# Substitutions in a minibinder against a CRAL-TRIO protein

The target was a CRAL-TRIO domain-containing protein from Brassicaceae.

Target sequence: MNPNPVSTTNAFVKPVPTEEEQAKIEEVRKLLGTLPEKLSRFCSDDEVLRYLRARNWHIKKATKMLKETLKWRVQYKPEEICWEEVAGEAETGKIYRSTCVDKLGRPVLVMRPSVENSKSVKGQIRYLVYCMENAIQNLPPGEEQMVWMIDFHGYSLANVSLRTTKETAHVLQEHYPERLAFAVLYNPPKFFEPFWKVARPFLEPKTRNKVKFVYSDDPNSKQIMVENFDMEKMESAFGGNDDSGFNINLHSERMKEDDKKRLAALENIASVSLDSLSILSVSDGAASNSTAHLNSQDVSEDEHQPQTKGSIP

Starting binder sequence: MSEEEKEKAREYLAKILKELYEEAKENGDPLAPVFKKLEEKVDEVKSLEEAKAVGFFIYFLNYILRM

Predicted starting complex, target first:
Amino acid sequence: MNPNPVSTTNAFVKPVPTEEEQAKIEEVRKLLGTLPEKLSRFCSDDEVLRYLRARNWHIKKATKMLKETLKWRVQYKPEEICWEEVAGEAETGKIYRSTCVDKLGRPVLVMRPSVENSKSVKGQIRYLVYCMENAIQNLPPGEEQMVWMIDFHGYSLANVSLRTTKETAHVLQEHYPERLAFAVLYNPPKFFEPFWKVARPFLEPKTRNKVKFVYSDDPNSKQIMVENFDMEKMESAFGGNDDSGFNINLHSERMKEDDKKRLAALENIASVSLDSLSILSVSDGAASNSTAHLNSQDVSEDEHQPQTKGSIP
Amino acid sequence: MSEEEKEKAREYLAKILKELYEEAKENGDPLAPVFKKLEEKVDEVKSLEEAKAVGFFIYFLNYILRM
Repeated sequence: MNPNPVSTTNAFVKPVPTEEEQAKIEEVRKLLGTLPEKLSRFCSDDEVLRYLRARNWHIKKATKMLKETLKWRVQYKPEEICWEEVAGEAETGKIYRSTCVDKLGRPVLVMRPSVENSKSVKGQIRYLVYCMENAIQNLPPGEEQMVWMIDFHGYSLANVSLRTTKETAHVLQEHYPERLAFAVLYNPPKFFEPFWKVARPFLEPKTRNKVKFVYSDDPNSKQIMVENFDMEKMESAFGGNDDSGFNINLHSERMKEDDKKRLAALENIASVSLDSLSILSVSDGAASNSTAHLNSQDVSEDEHQPQTKGSIP
Repeated sequence: MSEEEKEKAREYLAKILKELYEEAKENGDPLAPVFKKLEEKVDEVKSLEEAKAVGFFIYFLNYILRM
């Protein structure tokens, strides 16, 4: 019998941070220093933990990553994006939050590259960020990760640019760490298989399981859908029994209602300007610096350097 | 399918993989060996359209595995 009950979570209680994890949260908070109320609310214990996990529990690296997100949120204001700004991007159903959730109640973002309707990289990313914030807003208590459902039916390269793909990568991996439980690739091109087979062995099992290939003509791969979703509620495009499909008017109503709730929560919180924010110059404090293994300059394993040229000859 | 189109497809994908490899290597990213090994598969694409789709897939893997 294993007498270590701290390593197992109670089935009826959400996991809480261990003493070691709590100590690391506190060290990150020391390095962040005093934050305006809006940013302090964003930096919940759970948020700090996601950044710690994303940087393999390295205090300075996690703090650096979180500071970049705080700067980005002050400038970009992802939580303030409203439906009216992005409705044009949304109209084809290229991204929407499904009415179906997974079996843990987690939101599902449906993505259909084939119906990309925009040539604006900024517009495409703005709408993606809006959908990410909406999905996060709709996480059930105790969950922190969403699901992606990517429909490859009718895909076309004309609608998805390399530049958008690169900029999307930087936003998601830098500002939304630990937010994806898994992605279902639904009927992806078969010529992806040789590339996936090469990549797969290099991945840890937890990471490998974030990618799920599902083919509608393969009963074994369809079992992934049955294991993760209530197929009575899943739309028929993904093998379920809901024939309703994407409805822009229903989607619009759902998004506007969520906007009202989100903005009401922000209404009495003072705005933060980047110029007034001391986070770029926040000292790390002598105690926290002396207790952590610090590599404050090199963000190792970090692909957050958007120096790649977007050259396509 | 012309040989010229196949060469353009291979060159497109090889350039993407080389860029990702060099970035990953410079940053000590554990995916660096993956991008290097994937260079061996550039001949699997048969058209520029396939090469662009695979380029998307490789960038997709690069970021969702970190989310």

All structures and outcomes described here were computed, and none was measured in an experiment.

Round 1. The first substitution, p.Leu65Ala, shortened a leucine near the end of the binder's third helix that lay against target Leu203 and Thr207. It made predicted binding stronger, and the variant became the incumbent, or best design so far. Ala65 only grazed Thr207, while binder Phe60 gained target Ala183 and Val211. Removing the leucine may have let the helix settle more favorably.

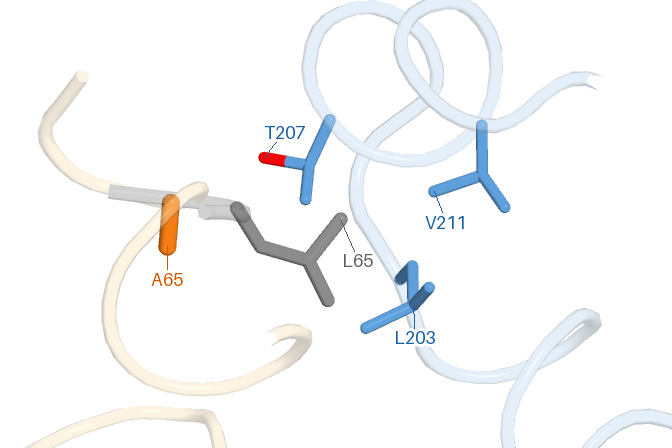
The p.Leu65Ala site, with the old side chain in gray, the new one in orange, and target Leu203, Thr207 and Val211 in blue. Each close-up shows one of several predicted models, with close polar atoms joined by dashes; the text counts only contacts that most of the models share.

Round 2. In p.Phe60Leu, leucine replaced a ring that touched target Trp148, Ile150, Ala183, Leu185 and Val211. Relative to the incumbent, this did not appreciably alter the modelled association, and it was not kept. Leu60 retained Trp148, Ile150 and Leu185, while binder Leu61 and Ile64 picked up target Val211, perhaps compensating for the smaller side chain.

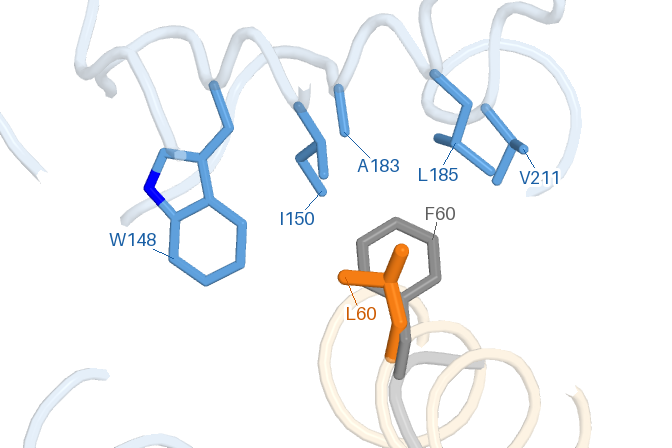
The p.Phe60Leu site among target Trp148, Ile150, Ala183, Leu185 and Val211.

Round 3. Next, p.Ala65His replaced the alanine that grazed target Thr207. Its predicted influence on binding was neutral, so Ala65 stayed. Histidine rested more fully against Thr207, and its tolerance suggested that size alone had not been the leucine's drawback.

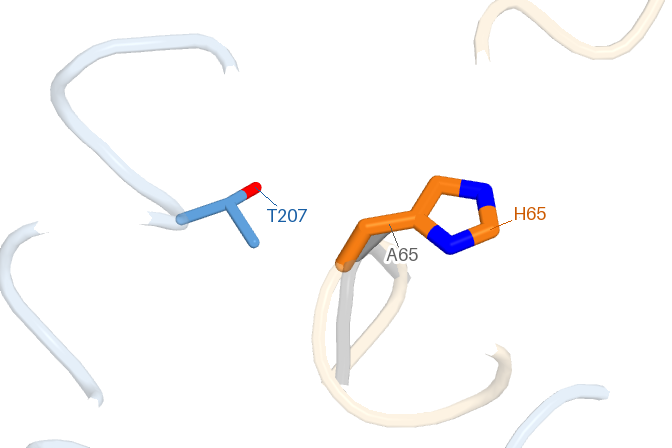
The p.Ala65His site beside target Thr207.

Round 4. This round paired p.Val42Ile, at a second-helix position without lasting target contact, with p.Tyr63Phe, where tyrosine met target Trp148, Ala169 and Leu172. The variant was predicted to keep the incumbent's affinity and was set aside. Ile42 remained unengaged and Phe63 held all three partners, suggesting that the hydroxyl added little in this nonpolar patch.

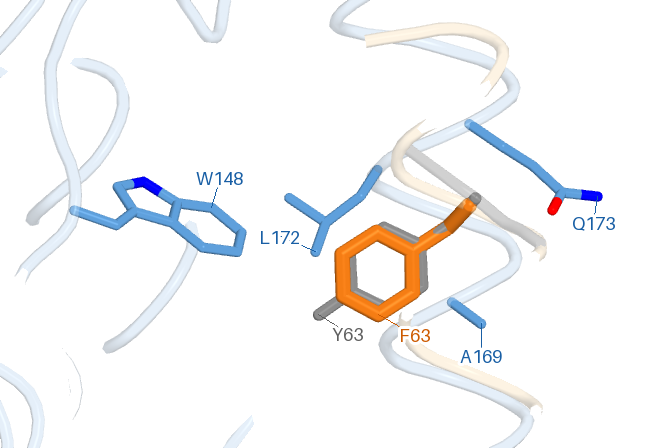
The p.Tyr63Phe site with target Trp148, Ala169, Leu172 and Gln173.

Round 5. The same tyrosine was replaced in p.Tyr63Ile, alongside p.Arg66His. Binder Arg66 had touched target Gln173 and the like-charged Arg55, with a salt bridge to Glu174 and a backbone hydrogen bond to Glu178. The variant was expected to bind about as tightly as the incumbent, which stood. Ile63 preserved the tyrosine's contacts, whereas His66 kept only Gln173. Losing an attraction and a repulsion together may have evened out.

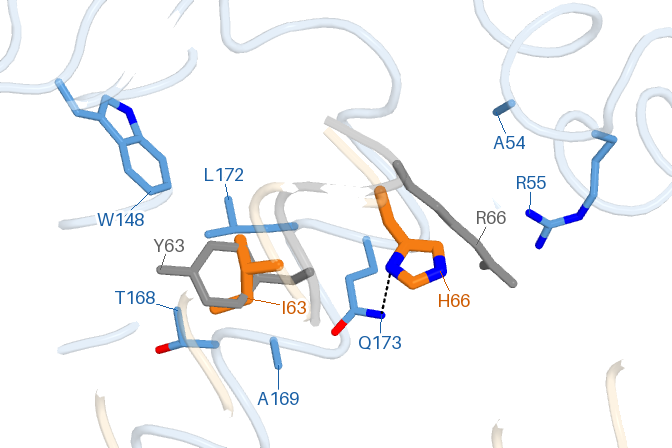
The p.Tyr63Ile and p.Arg66His sites with target Arg55, Trp148, Ala169, Leu172 and Gln173.

Round 6. Here p.Glu19Val replaced a first-helix glutamate salt-bridged to target Lys166, and p.Arg66Glu reversed the charge beside target Arg55 and Glu174. Together they made computed binding essentially no different, and neither was kept. Val19 had no stable partner, while Glu66 bridged to Arg55 instead of Glu174. Either the effects offset each other or both were small.

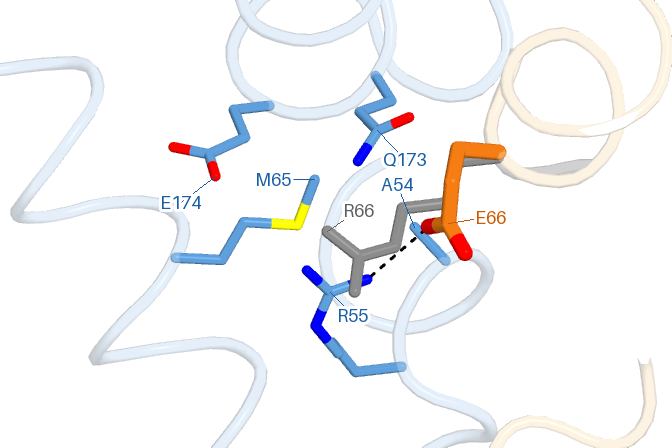
The p.Arg66Glu site near target Arg55, Gln173 and Glu174.

Round 7. On its own, p.Arg66His replaced the arginine next to target Arg55, Gln173 and Glu174. The predicted association was about unaltered, and the incumbent remained. His66 merely brushed target Ala54 and Gln173, and binder Met67 lost target Trp148 and Leu172 but gained packing against Arg179. The arginine's contacts apparently offered little net benefit.

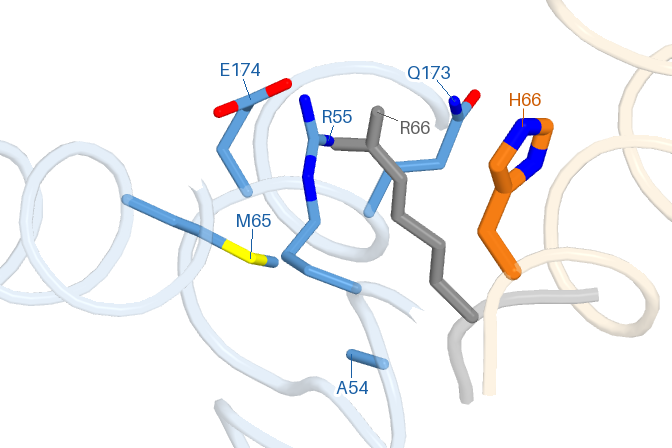
The p.Arg66His site near target Ala54, Arg55, Gln173 and Glu174.

Round 8. Early in the third helix, p.Glu50Arg reversed the charge of a residue lying against target Phe191. Its modelled effect on binding was neutral, and it was dropped. Arg50 still met Phe191, plausibly because either side chain could offer the ring its methylene groups. Target Phe195 lost binder Leu13 and Glu44 but gained Phe57.

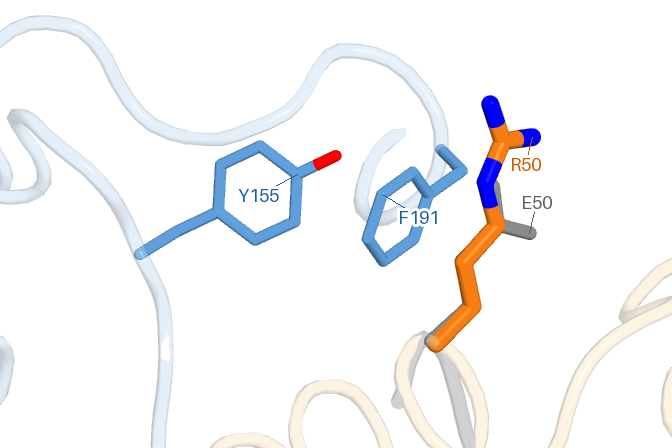
The p.Glu50Arg site with target Tyr155 and Phe191.

Round 9. The substitution p.Leu13Ala trimmed a first-helix leucine resting on target Phe195, while p.Ala65Arg replaced the alanine near target Thr207. The variant was predicted to lose affinity and was discarded. Ala13 made no lasting contact, and binder Glu44 and Val45 also left Phe195, although Arg65 reached target Leu203 and binder Leu31 met Phe202 and Leu203. Uncovering Phe195 or placing a charge against a leucine could have been costly, but neither substitution was tested alone.

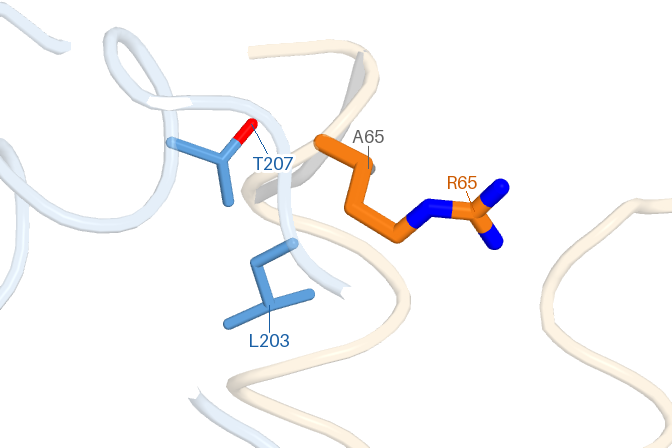
The p.Ala65Arg site with target Leu203 and Thr207.

Round 10. This round combined p.Lys52Tyr, where lysine skimmed target Leu157, with p.Arg66Ala, beside target Arg55, Gln173 and Glu174. The variant was expected to bind about as tightly as the incumbent and did not displace it. Tyr52 only brushed target Leu157 and Ala158, and Ala66 retained Gln173. The new ring probably buried little surface, and the arginine again seemed dispensable.

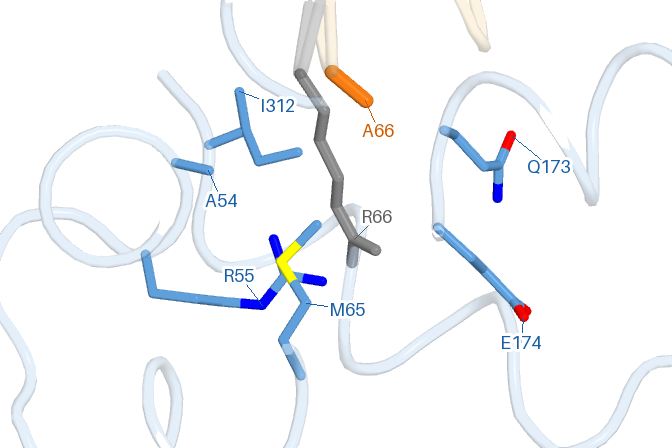
The p.Arg66Ala site near target Arg55, Gln173 and Glu174.

Round 11. In the third helix, p.Phe56Trp enlarged a ring touching target Phe152 and Leu157, and p.Asn62Lys replaced an asparagine hydrogen-bonded to target Gln173. The pair made predicted binding stronger and joined Ala65 in a new incumbent. Trp56 kept both partners and added target Phe192 and Ile150, the latter relinquished by binder Phe60, while Lys62 preserved the hydrogen bond. Fuller packing of the hydrophobic patch by the indole was a plausible cause, although the two contributions could not be separated.

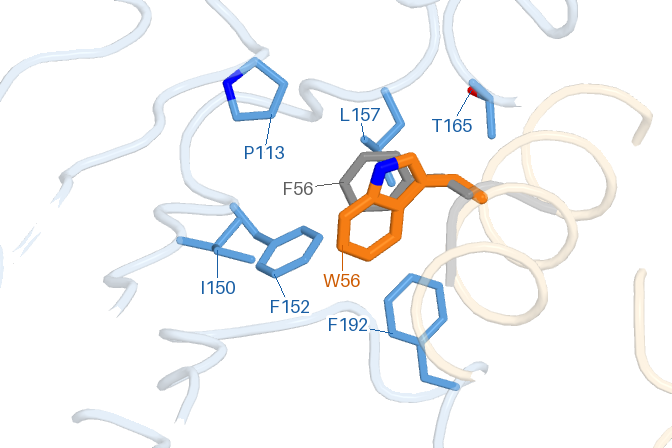
The p.Phe56Trp site among target Ile150, Phe152, Leu157 and Phe192.

Round 12. On this background, p.Ala65His again replaced the alanine grazing target Thr207. Relative to the new incumbent, it left the computed association much the same and was not adopted. His65 hydrogen-bonded to Thr207, but binder Ile64 lost that residue, so one contact may simply have replaced another.

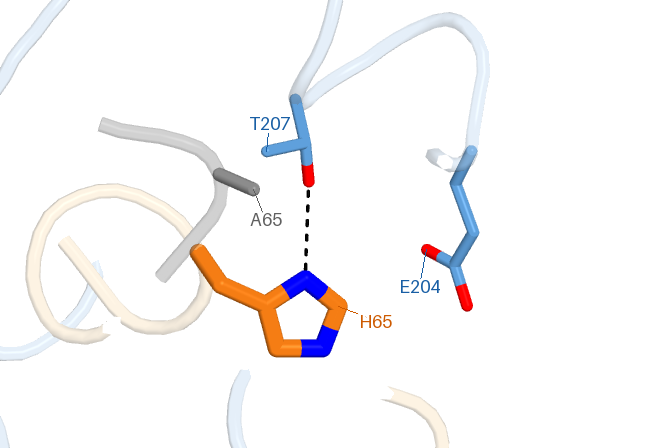
The p.Ala65His site with target Glu204 and Thr207.

Round 13. Here p.Glu50Gln neutralized the glutamate on target Phe191, and p.Phe60Leu removed the ring contacting target Trp148, Ala183, Leu185 and Val211. Their joint influence on predicted binding was neutral, and the incumbent stood. Gln50 held Phe191, but Leu60 kept only Leu185, and binder Ile64 lost target Thr207 and Lys210. The contacts did not explain why these losses were tolerated.

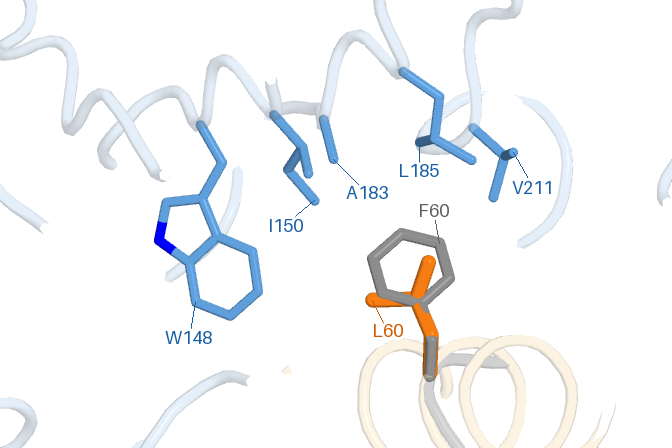
The p.Phe60Leu site with target Trp148, Ile150, Ala183, Leu185 and Val211.

Round 14. With p.Ala53Ser, a hydroxyl was added to a side chain nestled against target Leu157, Phe191 and Phe192. The variant was predicted to retain the incumbent's affinity and was not carried forward. Ser53 kept all three contacts, probably being small enough to fit despite its polarity. Target Leu157 exchanged binder Trp56 for Glu49.

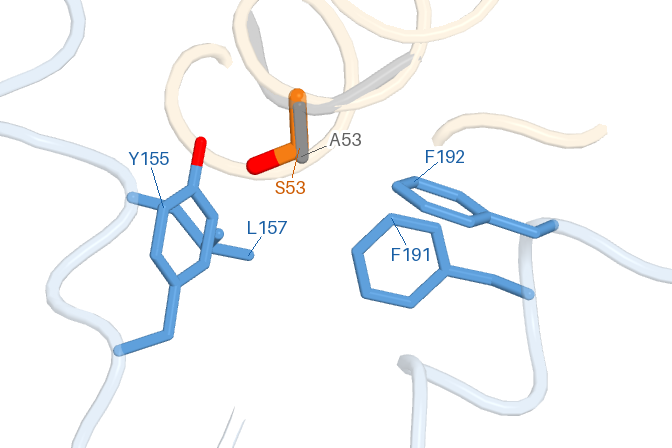
The p.Ala53Ser site among target Leu157, Phe191 and Phe192.

Round 15. The substitutions p.Glu50Gln and p.Ala65His came together, at positions adjoining target Phe191 and Thr207 respectively. Binding was expected to be about as tight as the incumbent's, so neither was kept. Gln50 stayed on Phe191, and His65 touched target Glu204 and hydrogen-bonded to Thr207, which binder Ile64 again lost. The new polar contacts may only have repaid the cost of displacing water.

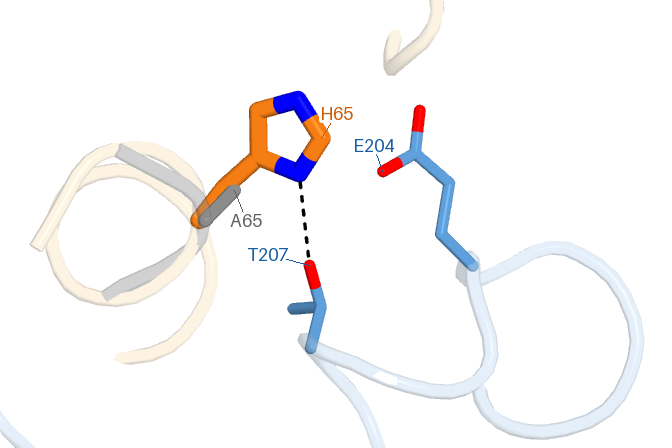
The p.Ala65His site beside target Glu204 and Thr207.

Round 16. In p.Tyr63Arg, a charged side chain replaced the ring against target Trp148, Ala169 and Leu172. This made modelled binding essentially no different, and Tyr63 stayed. Arg63 kept Trp148 and Ala169, while binder Phe60 regained target Ile150. Arginine's long stem and flat tip may have partly stood in for the ring.

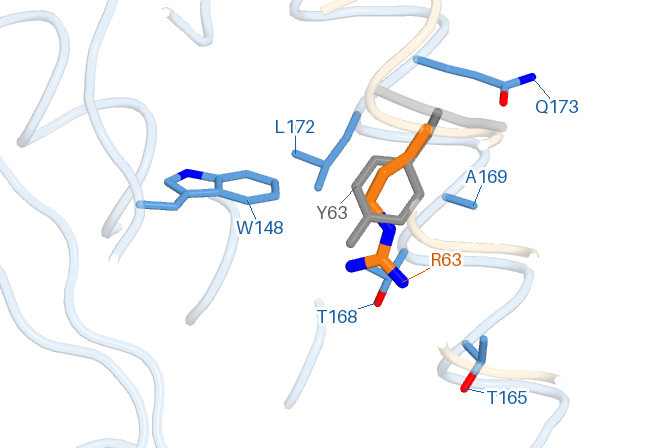
The p.Tyr63Arg site with target Trp148, Ala169, Leu172 and Gln173.

The best design overall came from round 11 and carried p.Phe56Trp, p.Asn62Lys and p.Leu65Ala. It was predicted to bind more strongly than the starting binder, and its interface was modelled with confidence.

Final binder sequence: MSEEEKEKAREYLAKILKELYEEAKENGDPLAPVFKKLEEKVDEVKSLEEAKAVGWFIYFLKYIARM

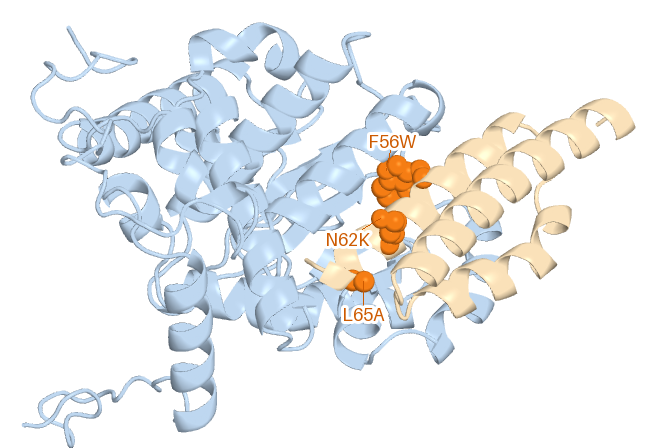
The final complex, with the target in pale blue, the binder in pale orange, and the side chains from p.Phe56Trp, p.Asn62Lys and p.Leu65Ala as orange spheres.

The predictions favored a binder whose third helix presented a broad hydrophobic face. Binder Trp56, Phe57, Phe60 and Leu61 covered a target surface including Trp148, Phe152, Leu185, Phe192 and Trp196. The first two helices covered target Leu162, Phe195, Val198 and Phe202, and binder Met67 made backbone hydrogen bonds with target Glu178 through Leu180. Many of these binder positions, including 57, 61 and 67, were never varied, so their importance rested on modelled contacts alone.

The favored choices in the binder were alanine over leucine at 65, with histidine doing about as well as alanine, and tryptophan at 56 together with lysine at 62. Position 60 accepted a smaller hydrophobic residue and 53 a small polar one, while 50, 63 and 66 tolerated varied chemistry. New salt bridges or hydrogen bonds near the end of the helix brought no evident predicted gain. The combination to avoid was alanine at 13 with arginine at 65, which left target Phe195 less covered and weakened predicted binding.